Side-chain choices in a minibinder against UPF0102 protein CAY53_06025

The target, UPF0102 protein CAY53_06025 from Desulfobulbus oralis: MKKPDSRAAGRAGEAAAVRYLQAKGYKILARNFYRAFAEVDIIAQDRDTLVFVEVKARSSARYGSPAEAVTAAKRLRLSKIALEYMMQAGLEQCPARFDVIAVQLDHEGHAMHLEQIENAFETAI

The starting design, a minibinder of 68 residues: DDEKEKELTEKIEFLIKRFKRIYARAAKKDDDEDRETAEKRFESIIKKLKQASNIEEARKAIKKFLKQ

Computed backbone of the complex, before any changes:
């Protein structure tokens, strides 16, 4: 039975994004980093740079764009949580950026297409 | 002792730089009262960061400000 499930698609999309980043040589530092006001899906390191990643996943059977814009309010919340992570990890001096990874999944939850959008919005960090 | 102070100063400078990028636009409000209040709050936190005795004090000040 192949029904779209947003929770399952989200987990599959995140897993696909992690594998994609690891294959490119990124080091995965954290997944689903929570604070009261926001969550960051993946925190990774690309050489010297901290990369905070928003994953947007959709099943291939669903209508819609996989690269939806991140609202200004969410950009601010993500910037605050990124700063908090950097303070907690002692990485305040690392360069940082925000990326979006758009993942299209088939009905089985396998990635059909994956696009990394580097510096997806103006960084506030 | 001098080396430890240099390390703290460098960390504080980076914290200030990143913090300014996040909140620089708070001072661009149209309402003169709200803008003045935001600017004073921002200046106060920057002064606190420059005077911090250790990195934990600086982190605590930022964390408190972020909750507002």
């Amino acid at each position: 039975m192949k029904k779209p499930d947003s929770r399952a698609a989200g987990r599959a999309g995140e897993a696909a994004a992690v594998r994609y980043l690891q294959a490119k040589g990124y080091k995965i530092l954290a997944r689903n980093f929570y604070r009261a006001f926001a969550e960051v899906d993946i925190i990774a390191q690309d050489r010297d740079t901290l990369v905070f990643v928003e994953v947007k996943a959709r099943s291939s059977a669903r209508y819609g764009s996989p690269a939806e814009a991140v609202t200004a309010a969410k950009r601010l919340r993500l910037s605050k949580i990124a700063l908090e992570y950097m303070m907690q990890a002692g990485l305040e001096q690392c360069p940082a950026r925000f990326d979006v990874i758009a993942v299209q999944l088939d009905h089985e939850g396998h990635a059909m297409h994956l696009e990394q959008i580097e510096n997806a919005f103006e960084t506030a960090i | 002792d001098d080396e430890k102070e240099k390390e703290l100063t460098e960390k504080i400078e980076f914290l200030i730089k990143r913090f300014k990028r996040i909140y620089a636009r708070a001072a661009k409000k149209d309402d003169d009262e709200d803008r003045e209040t935001a600017e004073k709050r921002f200046e106060s936190i920057i002064k606190k960061l420059k005077q911090a005795s250790n990195i934990e004090e600086a982190r605590k000040a930022i964390k408190k400000f972020l909750k507002q």

The site lay along a target helix on which the nonpolar A72, L76, L83, M86 and M87 were interspersed with R75, S79, K80 and E84. Around it were a loop carrying E92, Q93 and C94, the end of the chain from E122 to I125, and a patch formed by R35, A36 and F37.

All structures and binding outcomes here came from computational prediction, not from measurement. Each candidate was made by substitution in the template, meaning the best binder design up to that point, and was compared with it.

1. I22V shortened a side chain in binder helix 1. No contacts could be assigned to I22, because the starting design had no reliable placement on the target. The candidate ranked higher and became the template. It now adopted a defined position, with V22 resting against target S79, K80 and L83. Valine keeps the branched, nonpolar character of isoleucine with one carbon fewer, which probably let the binder helix approach the target helix more closely.

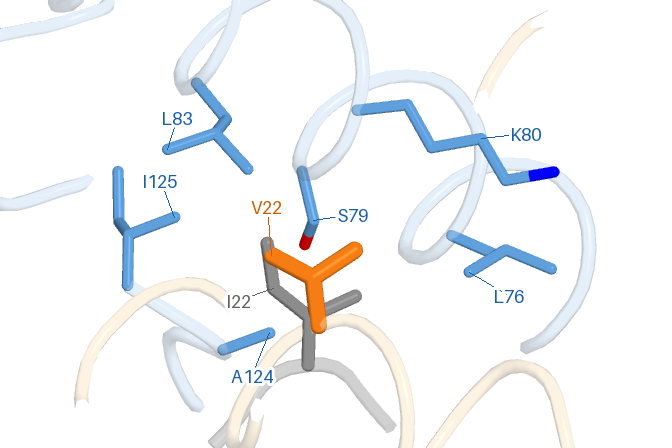
Binder substitution I22V near target S79, K80 and L83, with the old side chain in gray, the new one in orange and target residues in blue. Here and below, any dashes link polar atoms that lie close in one sampled model; the text follows the consensus of the predictions, so the two can differ.

2. L15I exchanged a helix 1 leucine, which lay against target M87 and E92, for its isomer. Predicted affinity decreased, and L15 was kept. The binder could no longer be placed with confidence. Since the two residues are equal in size, shape was the likely cause: isoleucine branches next to the backbone, fills space differently and suits a helix somewhat less well.

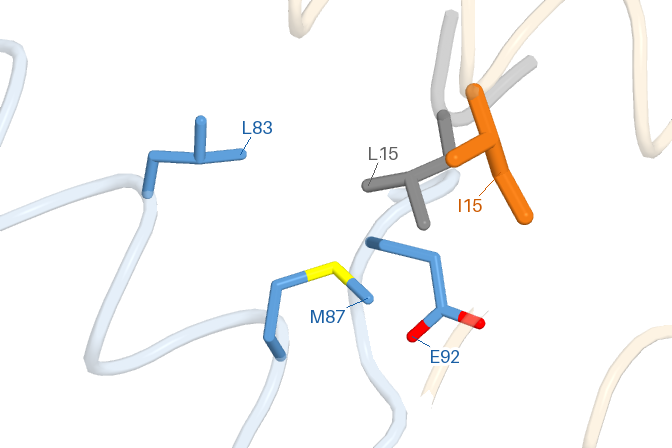
Binder substitution L15I beside target L83, M87 and E92.

3. R18I/I62L altered helices 1 and 3 together. Binder R18 had lain against target M86 and hydrogen-bonded to the backbone of target E92 and C94, while binder I62 touched target M87. The pair was computed to be strongly unfavorable and was dropped. No dependable complex emerged. An isoleucine side chain cannot donate hydrogen bonds as arginine does, a plausible cause, although this candidate could not separate the two substitutions.

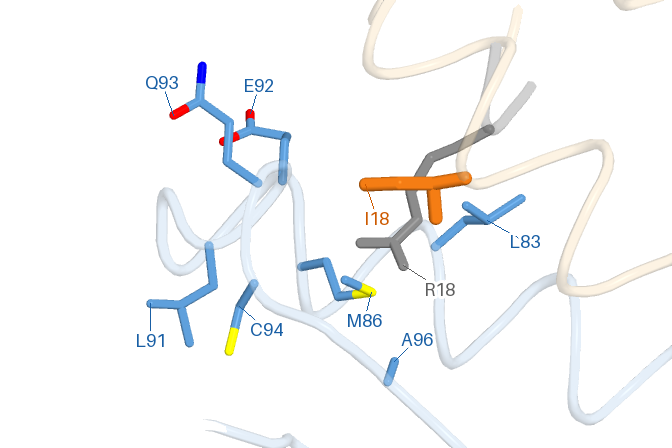
Binder substitution R18I among target L83, M86, E92 and C94.

4. A26E put an acidic side chain in helix 1, where alanine had contacted target L76. The candidate ranked about level with the template, which retained A26. E26 formed a salt bridge with target K80; binder F19 gained contact with target L83, and binder Y23 with target K80 and L83. Binder R25 was no longer near the like charge of target R75, but binder R59 lost its hydrogen bond to the target M87 backbone. Gains and losses may have cancelled, and a surface salt bridge often adds little because both charges are already well solvated.

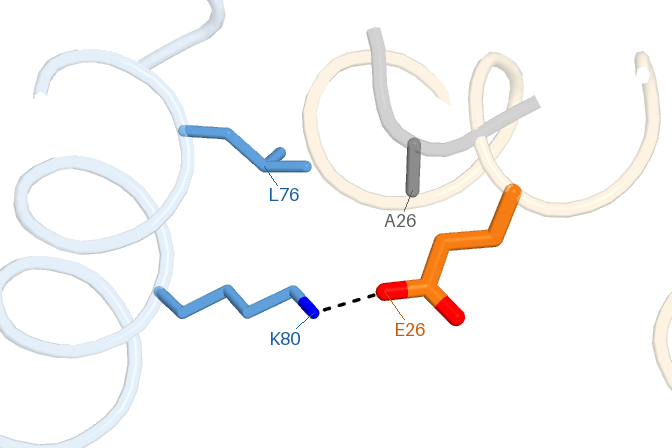
Binder substitution A26E with target L76 and K80.

5. I62V trimmed the helix 3 residue that sat against target M87. This was predicted to boost binding, and V62 was carried forward. The valine touched both L83 and M87 of the target, while binder R18 gained contact with target I125 and binder F19 with target L83. That a smaller residue gained a neighbor suggested that the binder had settled closer to the target helix.

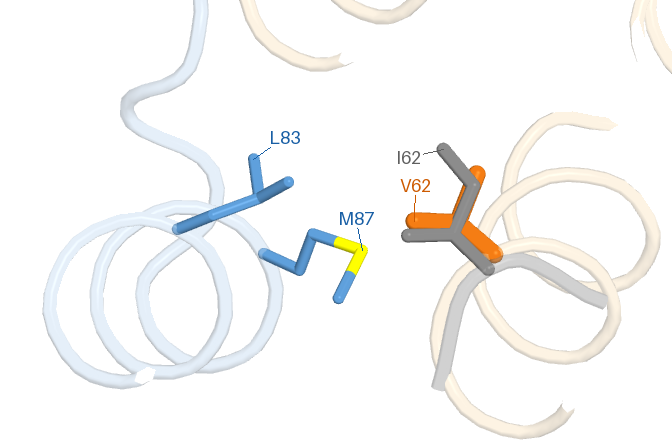
Binder substitution I62V next to target L83 and M87.

6. R18V replaced the arginine that contacted target M86 and I125 and hydrogen-bonded to the target backbone at E92 and C94. The result was a far poorer predicted binder, and the template stood. The candidate had no well-defined position on the target. As a lone substitution, it showed that replacing R18 could suffice for such a loss, probably because valine has neither the reach nor the hydrogen-bond donors to engage the loop.

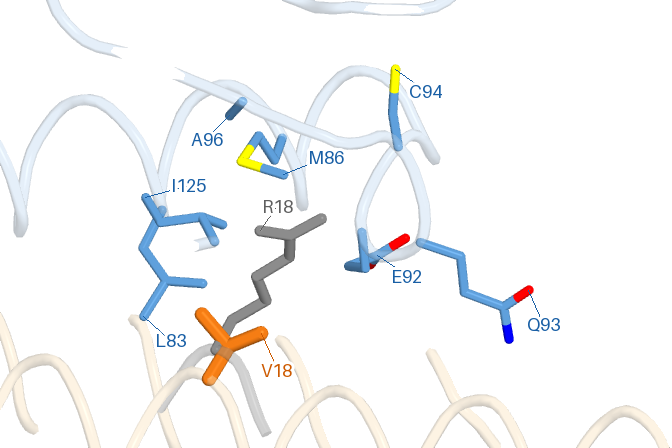
Binder substitution R18V with target M86, E92, C94 and I125.

7. R25A removed most of a helix 1 side chain that had lain along target R75, L76 and A124. Predicted affinity was essentially unchanged, and R25 stayed. A25 only grazed target L76 and A124. Elsewhere, binder R18 gained and binder F19 lost contact with target L83, and binder L66 reached target K80. The packing supplied by R25 may have been offset by repulsion from target R75, leaving little to lose.

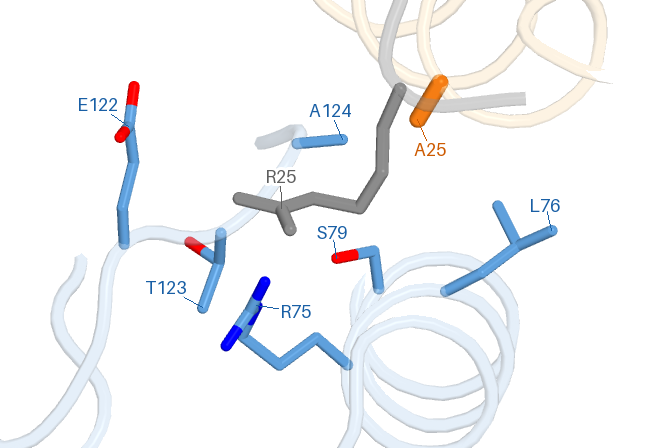
Binder substitution R25A near target R75, L76 and A124.

8. R21W/V22D changed adjacent residues in helix 1. Binder R21 had rested on target I125 and hydrogen-bonded to its backbone, and binder V22 had fitted against target S79, K80 and L83. The candidate ranked far lower and was set aside. Its placement was too uncertain for contacts to be read. Burying an aspartate beside target L83 would be costly, and a bulky tryptophan might not reproduce the arginine's hydrogen bond, so either substitution could have been responsible.

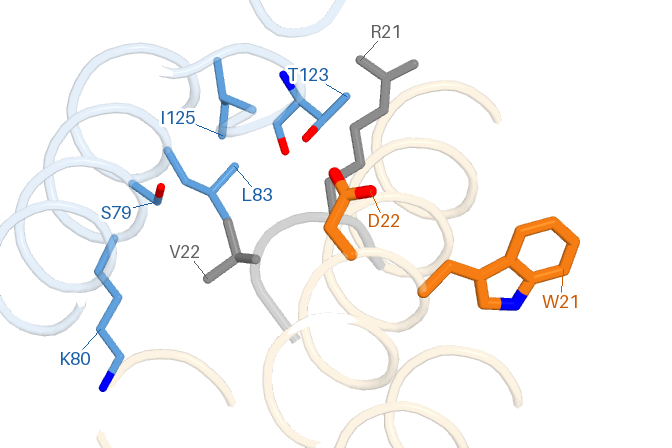
Binder substitutions R21W/V22D, laid onto the template's pose, with target S79, K80, L83 and I125.

9. R21M/R59I made two binder arginines nonpolar. R21 had engaged target I125, while R59, in helix 3, had touched target M87, hydrogen-bonded to its backbone and formed a salt bridge with target E92. The pair was predicted to diminish binding sharply, so both arginines remained. No reliable binding mode was found. The loss of their polar interactions was a likely explanation, though the share of each was unknown.

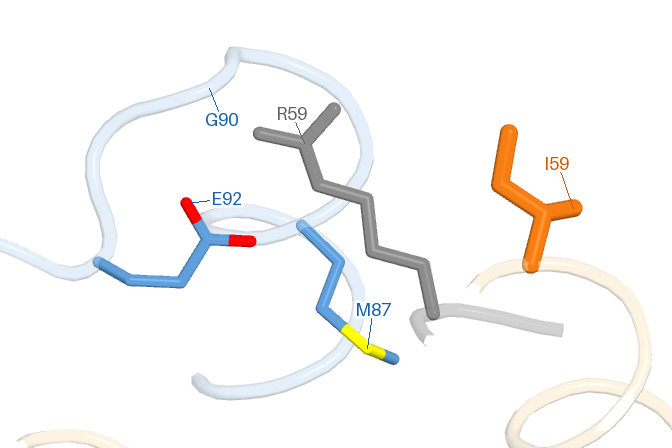
Binder substitution R59I, superimposed on the template's pose, with target M87, G90 and E92.

10. R18Y brought an aromatic ring to the position where arginine had met target M86, I125 and the backbone of E92 and C94. Predicted affinity decreased steeply, and the template was unchanged. The binder again lacked a trustworthy placement. Tyrosine is large and can donate a hydrogen bond, so bulk and a hydroxyl were apparently no substitute for a flexible chain ending in a charged guanidinium group.

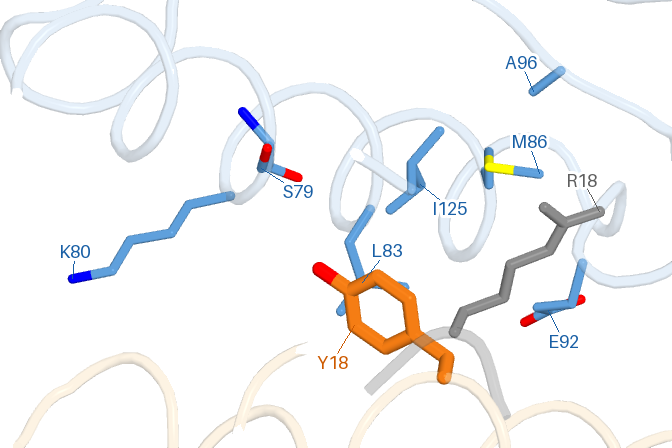
Binder substitution R18Y, overlaid on the template's pose, with target L83, M86, E92 and I125.

11. K67Y replaced a lysine near the end of helix 3 that had made no consistent contact with the target. This candidate was a better predicted binder and took over as the template. Y67 lay against target R35, A36 and F37. Nearby, binder L66 gained contact with target F37, and binder K63 formed a salt bridge with target E84. Target L83 gained contact with binder R18 but lost it with binder F19 and L66. The ring probably helped by extending the interface onto an additional patch.

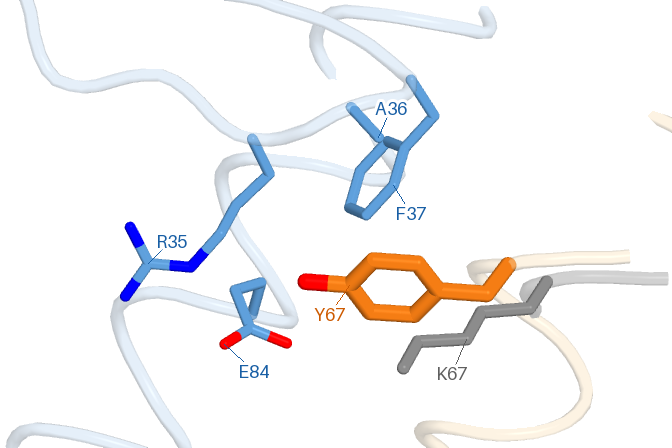
Binder substitution K67Y with target R35, A36, F37 and E84.

12. K29L/F65Y changed two marginal contacts: K29, in helix 1, had only brushed target A73, and F65, in helix 3, had hardly reached target K80. The combination was computed to be favorable, and both substitutions entered the template. L29 nestled against target A72 and L76, whereas Y65 still only skimmed target K80. The new nonpolar contact made L29 the more plausible contributor, but neither substitution was examined alone.

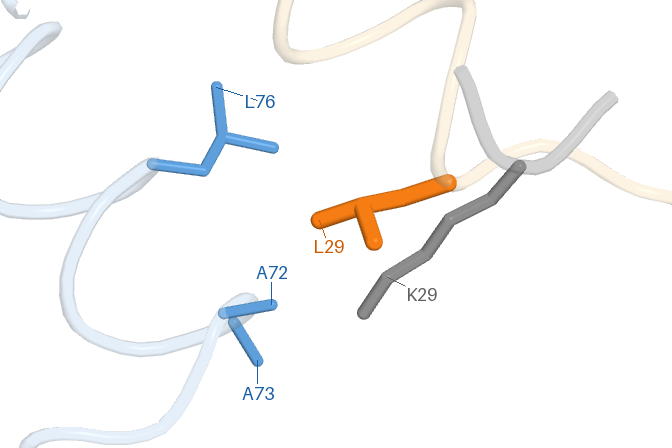
Binder substitution K29L beside target A72, A73 and L76.

13. R21E/L66K reversed the charge of the residue that bonded to the target I125 backbone and added a charge in helix 3, where leucine had contacted target F37, K80 and E84. The candidate ranked much lower and was discarded. It could not be positioned reliably. Glutamate cannot donate the hydrogen bond that arginine made, and lysine may have fitted poorly between target F37 and the positive K80. Either effect, or both, could have mattered.

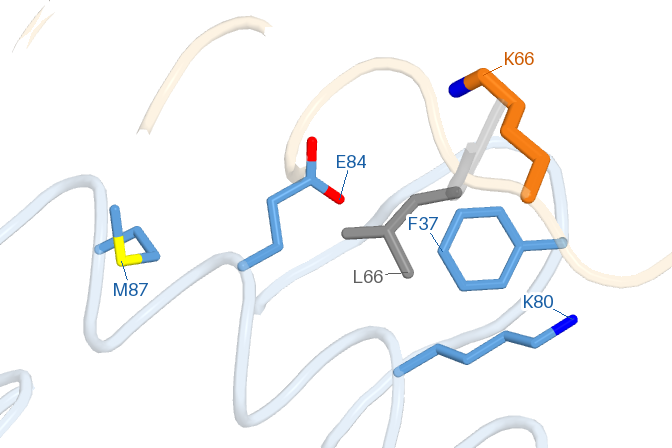
Binder substitution L66K among target F37, K80, E84 and M87.

14. L15Y enlarged the helix 1 residue lying against target M87 and E92. It was predicted to diminish binding greatly, and leucine was retained. Y15 kept both contacts and added a hydrogen bond to target E92, and a backbone hydrogen bond appeared between binder L66 and target K80. Binder R21, however, lost its bond to the target I125 backbone. These contacts did not fully explain so large a drop. Taken with L15I, the result suggested that the shape of leucine mattered for seating helix 1.

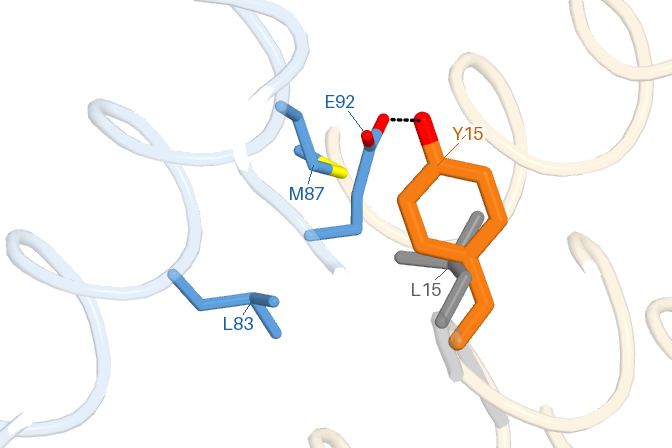
Binder substitution L15Y near target L83, M87 and E92.

15. R18E/L66F combined a charge reversal with a larger nonpolar residue. In this template, binder R18 touched target L83, M86 and I125 and hydrogen-bonded to the target backbone at E92, C94 and I125; binder L66 met target F37, K80 and E84. The pair was computed to be highly unfavorable and was not adopted. No convincing complex formed. Glutamate cannot donate hydrogen bonds to backbone carbonyls, and losing R18 had been enough before, so the effect of F66 remained unknown.

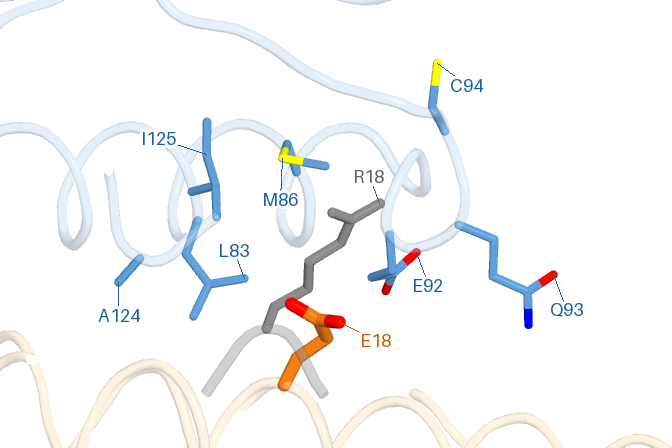
Binder substitution R18E with target L83, M86, E92, C94 and I125.

16. E10D/R59D placed aspartates in helices 1 and 3. Binder E10 had made only glancing contact with target Q93, while binder R59 had bonded to the target M87 backbone and paired with target E92. The candidate was a much poorer predicted binder, leaving the template as it was. D10 still grazed target Q93, and D59 touched target M87 without the hydrogen bond or salt bridge. Binder K11 now paired with target E92, and binder F19 and R25 reached target L83 and F98, respectively. Meanwhile, binder L15 lost target E92, and binder V22 lost target S79 and L83. An acid near target E92 may have shifted the binder, although a contribution from E10D could not be excluded.

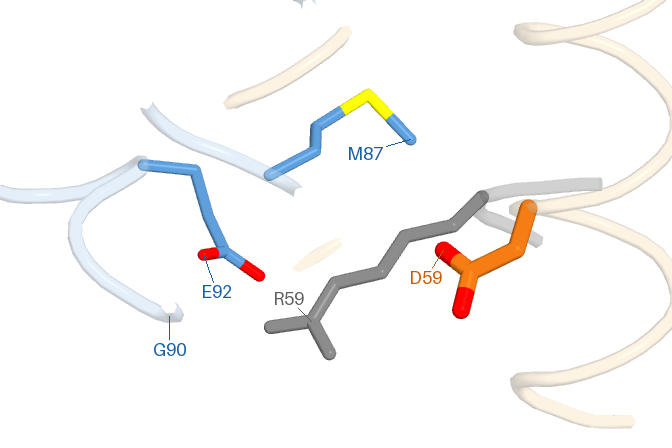
Binder substitution R59D beside target M87, G90 and E92.

The best design overall was candidate 12, which carried I22V/K29L/I62V/F65Y/K67Y. It ranked far higher than the starting design, and its interface was predicted with confidence.

Its sequence: DDEKEKELTEKIEFLIKRFKRVYARAAKLDDDEDRETAEKRFESIIKKLKQASNIEEARKAVKKYLYQ

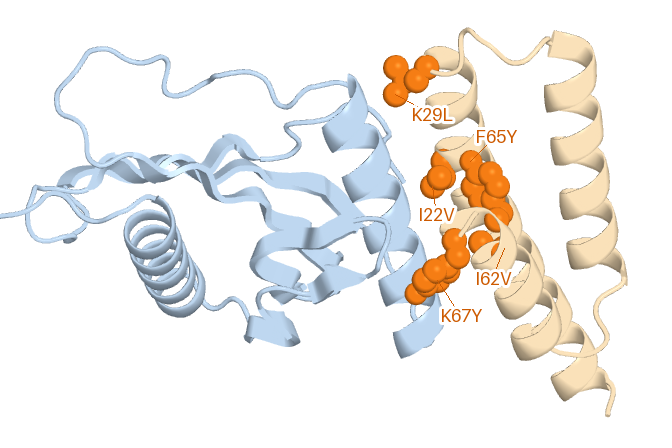
The final complex, with the target in pale blue, the binder in pale orange and the side chains that differ from the start as orange spheres.

Against this target, the predictions favored a compact nonpolar center on binder helices 1 and 3, facing target L83 and M87. Valine was preferred to isoleucine at binder positions 22 and 62, and leucine to either isoleucine or tyrosine at position 15. Around that center, they favored arginines able to hydrogen-bond to the target backbone. The case was clearest for binder R18, which reached target E92, C94 and I125. Binder R21 and R59 also appeared worth keeping, though they were only ever replaced alongside another residue.

At the edges, the predictions favored tyrosine at binder position 67, against target R35 and F37. Less certainly, they supported leucine at position 66 and at position 29, the latter facing target A72 and L76 and tested only with F65Y. Binder positions 25 and 26 tolerated alanine and glutamate, respectively, without benefit. The changes to avoid, by these predictions, were replacing R18, reshaping L15 and, on the evidence of paired substitutions, removing the arginines at 21 and 59 or placing a charge at 22 or 66.